The target was a UspA domain-containing protein from Roseobacteraceae, a member of the universal stress protein family. The sequence used may represent just one domain of it.

Target sequence: MFKKIVVPIDMSHVDRLQKALRVAGNLAQTHDASICYVGVTTPMPSSVAHTPKEFEAKLAAFAEQEAGKYNIKTESHMIVSQDPAVQKDRELEKAISTLGADLVVMATHVPNATDYIWSGHGAHLAAHSDISVMLVRE

The site was a mostly helical surface, where small alanine and glycine residues lay among charged side chains, bordered by loops. The binder was an antibody Fv of 228 residues, made of a VH and a VL chain.

Starting design: VH: QVQLKESGPGLVAPSQSLSITCTVSGFSLKNFHINWIRQPPGKGLEWLGMIESDGSLSYNSALKSRLSITKDNSKSQVFLKMNSLQTDDTARYYCARSFKLSSGRFVISYWGQGTLVTVSA VL: DIQMTQTTSSLSASLGDRVTISCRASHDVDGYLNWYQQKPDGTLKLLIYYASILNSGVPSRFSGSGSGTDYSLTISNLEQEDVATYFCQQIDELPLTFGGGTKLEIK

Residues were numbered sequentially along each chain, not by an antibody numbering scheme. All structures and changes in binding came from computation, and none was measured.

In the starting model, CDR-H1 met the target's loops at Asp32 and from Asn71 to Lys73, and also reached the end of the helix. CDR-H3 lay along that helix from target Glu56 to Glu64, while VL covered the stretch from target Lys53 to Ala61. Each trial applied one or more swaps to the best design so far, called the incumbent, and was judged against it.

## Trial 1: VL p.Ile53Phe

VL Ile53, in CDR-L2, rested against target Glu54 and Lys58. Swapping it for phenylalanine kept the position hydrophobic but replaced a branched side chain with a larger, flat ring.

Predicted binding was far weaker, and the starting design remained the incumbent. The variant could not be placed reliably on the target, so its contacts were unknown. The ring may have been too bulky for the space beside those long target side chains.

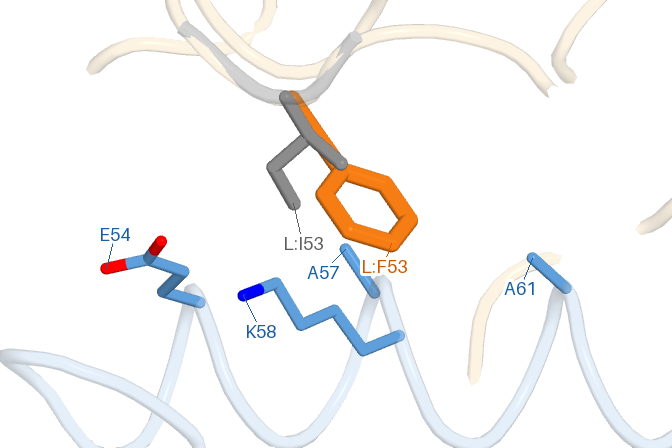
VL p.Ile53Phe overlaid on the earlier design's pose, with the old side chain in gray, the new one in orange, and target Glu54, Ala57, Lys58 and Ala61 in blue. Dashes in these pictures mark polar contacts in a single prediction; the text counts only contacts that most of the models share.

## Trial 2: VL p.Ile53Glu

The same isoleucine became glutamate, putting a negative charge at a position that had touched both acidic Glu54 and basic Lys58 of the target.

This swap was predicted to impair binding severely and was dropped. No trustworthy binding mode emerged. Glutamate could in principle pair with target Lys58, but repulsion from target Glu54 and the loss of nonpolar contact may have mattered more. Charged residues have hydrocarbon stems, which can make isoleucine a good neighbour for them.

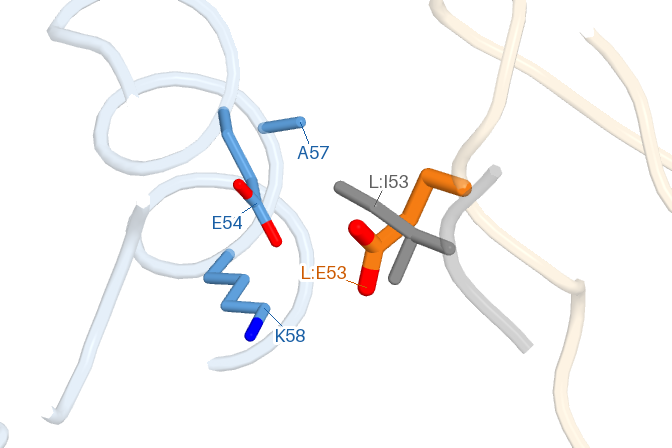
VL p.Ile53Glu beside target Glu54, Ala57 and Lys58.

## Trial 3: VH p.Asn31Asp/VL p.Ile53Arg

VH Asn31, in CDR-H1, hydrogen-bonded to the backbone of target Asn71 and Lys73 and lay against target Ile72 and Lys73. It became aspartate, while VL Ile53, next to target Glu54 and Lys58, became arginine.

The pair was expected to reduce affinity, so the incumbent stood. The modelled complex was too uncertain to show new contacts. Aspartate has nearly the shape of asparagine but lacks the amide group that can donate a hydrogen bond to a backbone carbonyl, and arginine might have been repelled by target Lys58. Either swap, or both, could have been responsible.

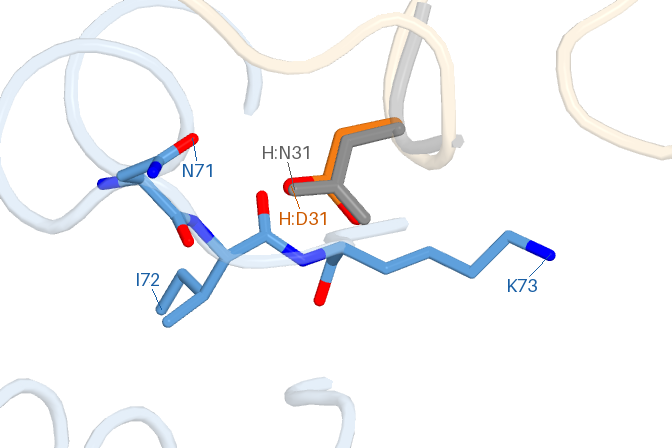
VH p.Asn31Asp superimposed on the earlier design's pose, with target Asn71, Ile72 and Lys73.

## Trial 4: VH p.Ser53Asp/p.Ser56Lys

Two CDR-H2 serines took on opposite charges. VH Ser53, which only grazed target Lys73, became aspartate, and VH Ser56, which had no lasting contact with the target, became lysine.

Predicted binding was essentially unchanged, and neither swap was carried forward. VH Asp53 formed a salt bridge with target Lys73, whereas VH Lys56 found no stable partner. An exposed salt bridge often does little more than repay the cost of pulling water from its charges, which may explain the result, although the swaps could also have offset each other.

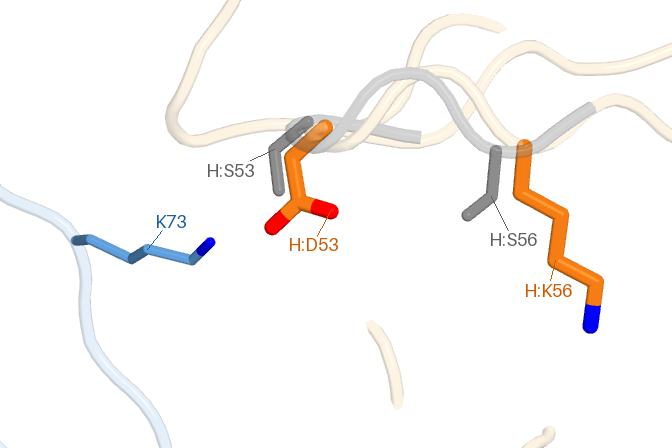
VH p.Ser53Asp/p.Ser56Lys shown with target Lys73.

## Trial 5: VH p.Asn31Ser/p.Leu101Gly

Both swaps made a residue smaller. VH Asn31, which held the target backbone at Asn71 and Lys73, became serine. VH Leu101, which covered target Ala57 from CDR-H3, became glycine.

Together they were predicted to impair binding greatly and were discarded. The variant had no dependable position on the target. Serine may have been too short to reach the loop backbone, and glycine removed the side chain over the alanine altogether, but the two effects could not be separated.

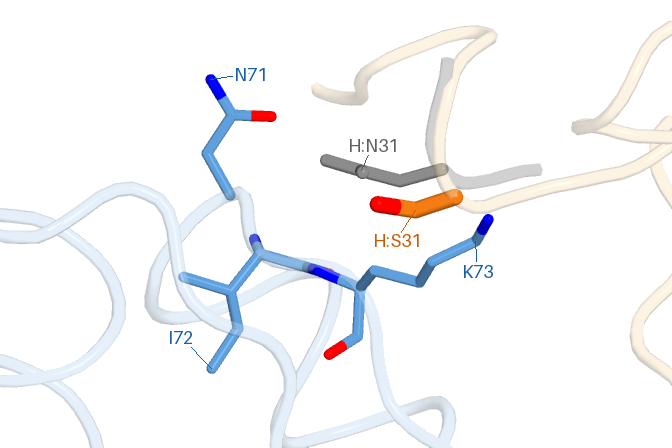
VH p.Asn31Ser laid over the earlier design's pose, near target Asn71, Ile72 and Lys73.

## Trial 6: VH p.Asn31Gln

Here VH Asn31 alone was changed. Glutamine preserved the amide that had bonded to the backbone of target Asn71 and Lys73, but carried it one carbon farther out.

Predicted binding was much weaker, leaving the incumbent in place. No reliable contacts could be read from the model. A backbone has little freedom to follow a displaced partner, so the likely lesson was that this position needed the reach of asparagine as well as its chemistry. That reading also fitted the aspartate and serine variants.

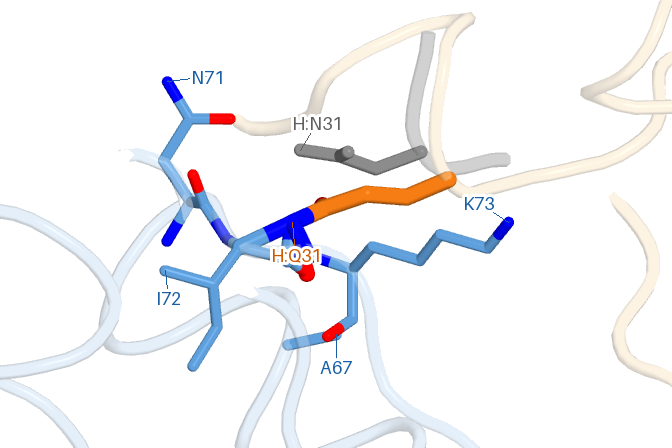
VH p.Asn31Gln with target Ala67, Asn71, Ile72 and Lys73.

## Trial 7: VH p.Ser102Gly

VH Ser102, in CDR-H3, touched target Glu56 and hydrogen-bonded to it. The swap to glycine removed its side chain.

The change was expected to enhance affinity greatly, and the variant became the incumbent. VH Gly102 still hydrogen-bonded to target Glu56, now through its backbone. Glycine allows backbone angles that other residues disfavor, so it may have let this version of the loop settle more comfortably against the helix. The contacts alone did not explain the size of the gain.

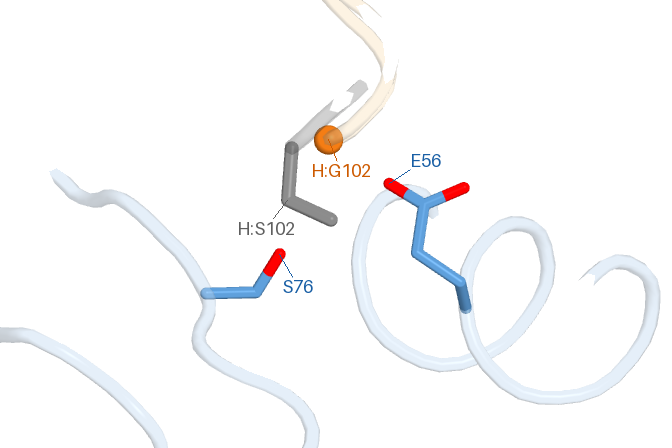
VH p.Ser102Gly with target Glu56 and Ser76.

## Trial 8: VH p.Phe32Ile/p.Arg97Ser

VH Phe32, in CDR-H1, lay across target Glu64, Ala67 and Gly68, and VH Arg97, at the base of CDR-H3, formed a salt bridge with the same glutamate. They became isoleucine and serine, respectively.

Predicted binding was far weaker than the incumbent's, and the pair was rejected. Neither new residue kept a consistent hold on the target. VH Phe27 gained contact with target Ala67 and Gly68, evidently without making up the loss. Removing both the ring and the countercharge beside target Glu64 was the probable cause, though the share of each was unknown.

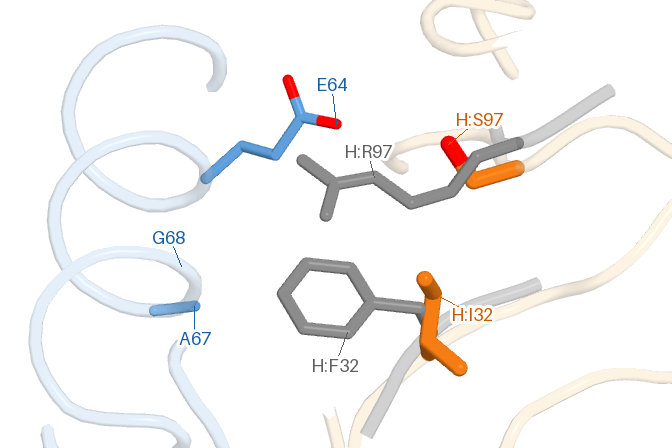
VH p.Phe32Ile/p.Arg97Ser with target Glu64, Ala67 and Gly68.

## Trial 9: VL p.Ser52Pro

VL Ser52, in CDR-L2, made only glancing contact with target Glu54. It was swapped for proline.

The swap was expected to reduce affinity sharply and was not kept. VL Pro52 had no persistent contact with the target, but losing so slight a touch hardly accounted for the result. Proline restricts the backbone and lacks an amide hydrogen, so it may have distorted the loop that presented VL Tyr50 and Ile53.

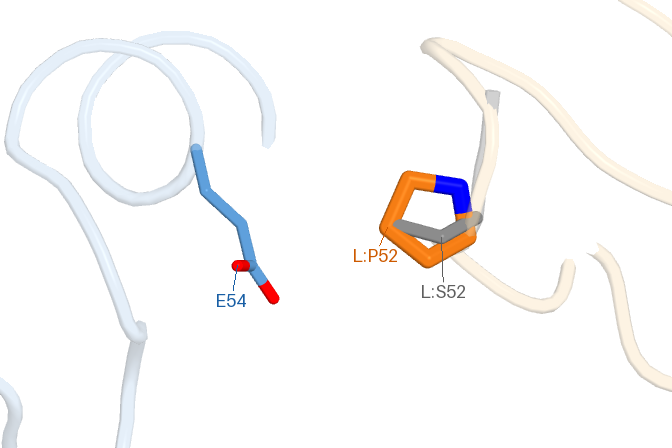
VL p.Ser52Pro shown with target Glu54.

## Trial 10: VH p.Phe32Trp/p.Ser103Leu

VH Phe32, over target Glu64, Ala67 and Gly68, was enlarged to tryptophan. VH Ser103, whose backbone hydrogen-bonded to target Glu56 from CDR-H3, became leucine.

This combination was predicted to impair binding heavily, and the incumbent was retained. The model gave no credible arrangement of the complex. Tryptophan may have crowded the end of the helix, or leucine may have disturbed CDR-H3 near the acidic target Glu56.

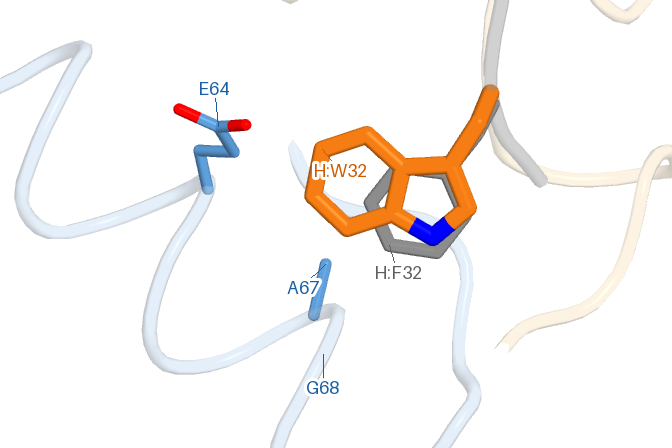
VH p.Phe32Trp with target Glu64, Ala67 and Gly68.

## Trial 11: VH p.Phe32Tyr/VL p.Tyr50Phe

One ring gained a hydroxyl and another lost one. VH Phe32, against target Glu64, Ala67 and Gly68, became tyrosine. VL Tyr50, in CDR-L2 against target Lys53, Glu54 and Ala57, became phenylalanine.

Predicted binding was much weaker, so both swaps were abandoned. The variant's placement was uncertain, and contacts offered no explanation. The added hydroxyl may have lacked room, or the deleted one may have suited its charged surroundings. Even conservative aromatic swaps were costly in this pairing.

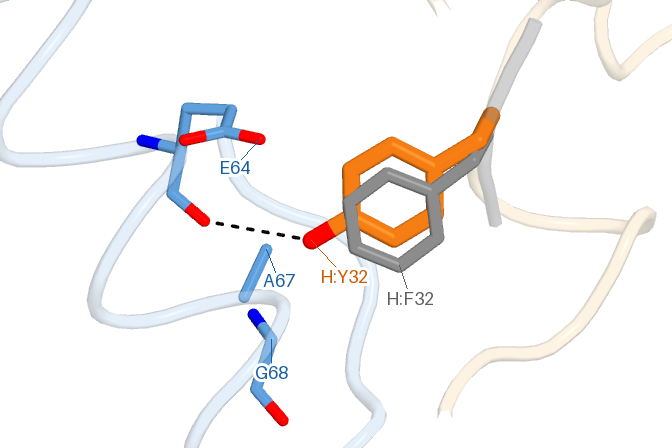
VH p.Phe32Tyr beside target Glu64, Ala67 and Gly68.

## Trial 12: VL p.Tyr32Pro

VL Tyr32, in CDR-L1, just brushed target Lys53. Proline replaced it.

The variant was expected to have greatly reduced affinity and did not displace the incumbent. VL Pro32 made no sustained contact, although VL Asp30, the salt-bridge partner of target Lys53, now also pressed against that lysine. As in trial 9, the damage may have been indirect, with proline bending the loop or the missing ring leaving its neighbours unsupported.

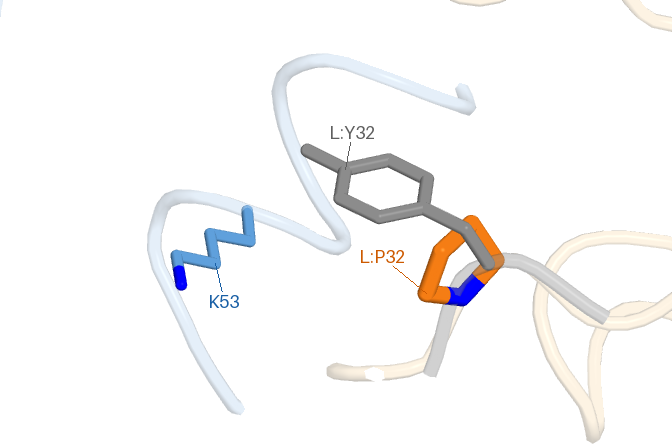
VL p.Tyr32Pro shown with target Lys53.

## Trial 13: VH p.Leu101Ile

VH Leu101 sat on target Ala57. Isoleucine kept its size and hydrophobicity but moved the branch closer to the backbone.

The swap was predicted to improve binding, and it joined VH Gly102 in a new incumbent. VH Ile101 touched target Ala60 as well as Ala57, while VH Phe32 lost contact with target Gly68. These alanines lay about one helical turn apart, and the new shape probably covered their shallow nonpolar patch more fully.

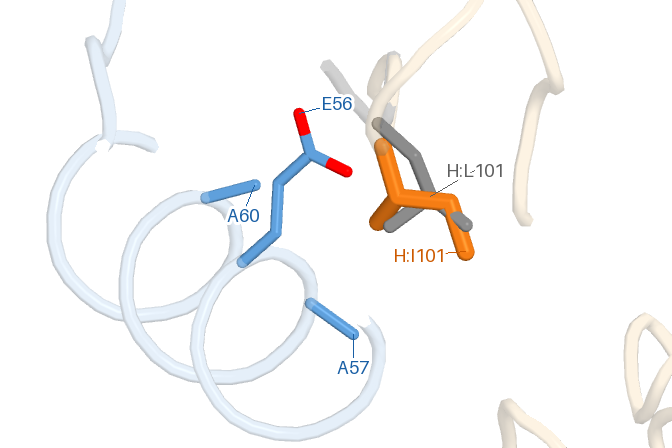
VH p.Leu101Ile with target Glu56, Ala57 and Ala60.

## Trial 14: VH p.Gly102Ser/VL p.Leu94Arg

VH Gly102, which by now only skimmed target Glu56, returned to serine. VL Leu94, in CDR-L3 and without any regular target contact, became arginine.

Predicted binding was stronger, and both swaps passed into the incumbent. VH Ser102 also touched target Glu56 only lightly, and VL Arg94 had no stable partner, so the contacts did not explain the gain. Arginine may have added longer-range attraction to the site's glutamates, or VH Ile101 may have altered the loop so that glycine no longer held its advantage from trial 7. Neither swap was tested alone in this background.

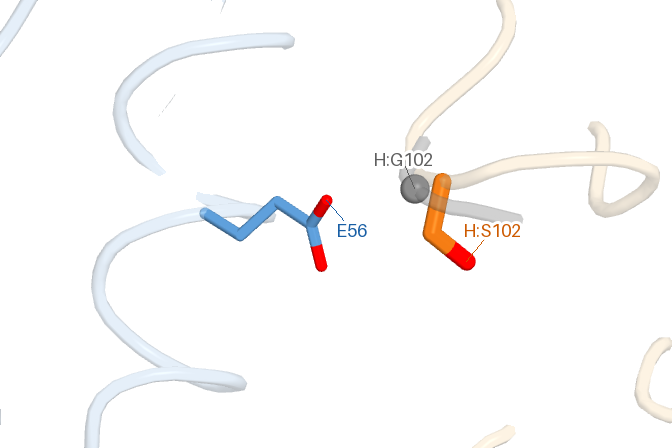
VH p.Gly102Ser shown with target Glu56.

## Trial 15: VH p.Phe99Ile

VH Phe99, in CDR-H3, spanned target Ala60, Ala61 and Glu64. It was swapped for the smaller, nonaromatic isoleucine.

This was expected to reduce affinity, and phenylalanine was kept. VH Ile99 still met target Ala61 and Glu64 but no longer reached Ala60, and VH Asn31 lost its hydrogen bond to the backbone of target Asn71. The broad ring probably covered more of the helix and may have helped hold CDR-H1 in register with the target loop.

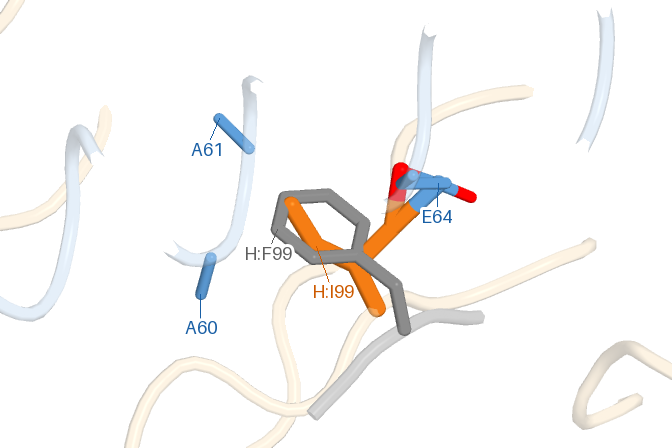
VH p.Phe99Ile with target Ala60, Ala61 and Glu64.

## Trial 16: VH p.Ser53Tyr/VL p.Ile53Glu

VH Ser53, in faint contact with target Lys73, became tyrosine. VL Ile53, against target Glu54 and Lys58, became glutamate.

The pair was predicted to impair binding severely, and the incumbent held. No convincing bound arrangement was found. Glutamate alone had been very damaging in trial 2 and could plausibly account for this loss too, leaving the tyrosine's effect unknown.

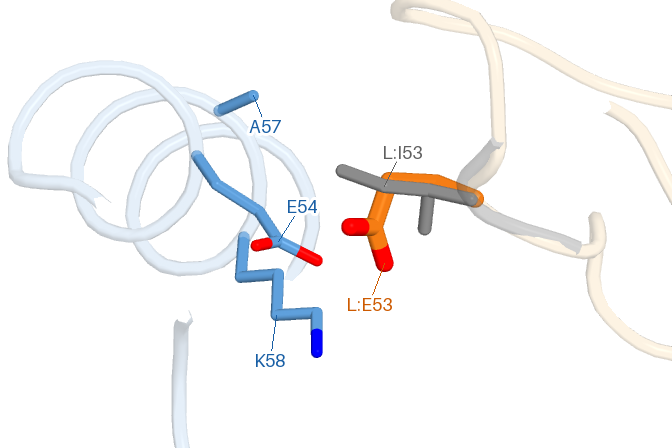
VL p.Ile53Glu overlaid on the earlier design's pose, with target Glu54, Ala57 and Lys58.

## The best design and its lessons

The best design came from trial 14, and its predicted binding was far stronger than that of the starting Fv. Because VH position 102 had returned to serine, it differed from the start only by VH p.Leu101Ile/VL p.Leu94Arg. Its interface was modelled with confidence.

Final design: VH: QVQLKESGPGLVAPSQSLSITCTVSGFSLKNFHINWIRQPPGKGLEWLGMIESDGSLSYNSALKSRLSITKDNSKSQVFLKMNSLQTDDTARYYCARSFKISSGRFVISYWGQGTLVTVSA VL: DIQMTQTTSSLSASLGDRVTISCRASHDVDGYLNWYQQKPDGTLKLLIYYASILNSGVPSRFSGSGSGTDYSLTISNLEQEDVATYFCQQIDERPLTFGGGTKLEIK

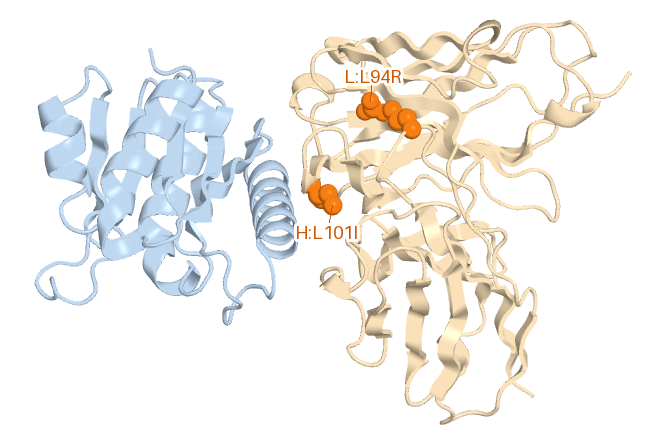
The whole final complex, with the target in pale blue, the binder in pale orange, and the side chains changed from the start, VH Ile101 and VL Arg94, as orange spheres.

Along the target helix, the predictions favored closely fitted hydrophobic and aromatic side chains. They preferred isoleucine at VH 101 over target Ala57 and Ala60, phenylalanine at VH 99 over target Ala60, Ala61 and Glu64, and isoleucine at VL 53 against target Glu54 and Lys58. The rings of VH Phe32, VL Tyr50 and VL Tyr49 completed this surface, although the first two were changed only in paired swaps and the last was never varied.

At the target loop from Asn71 to Lys73, they favored the short amide of VH Asn31, with VH Ser28 also hydrogen-bonding to target Asn71. The best design retained complementary charges too, none tested in isolation: VH Lys30 with target Asp32, VH Arg97 with target Glu64, and VL Asp30 with target Lys53. The choice between glycine and serine at VH 102 may have depended on context, and VL Arg94 accompanied a gain without a steady contact of its own.

The predictions argued against phenylalanine or glutamate at VL 53, a longer amide at VH 31, removing VH Phe32 and Arg97 together, and proline at VL 32 or 52, even though those last two positions scarcely met the target. Overall, they favored keeping the polar anchors and loop shapes intact while refining the nonpolar fit over the helix's alanines.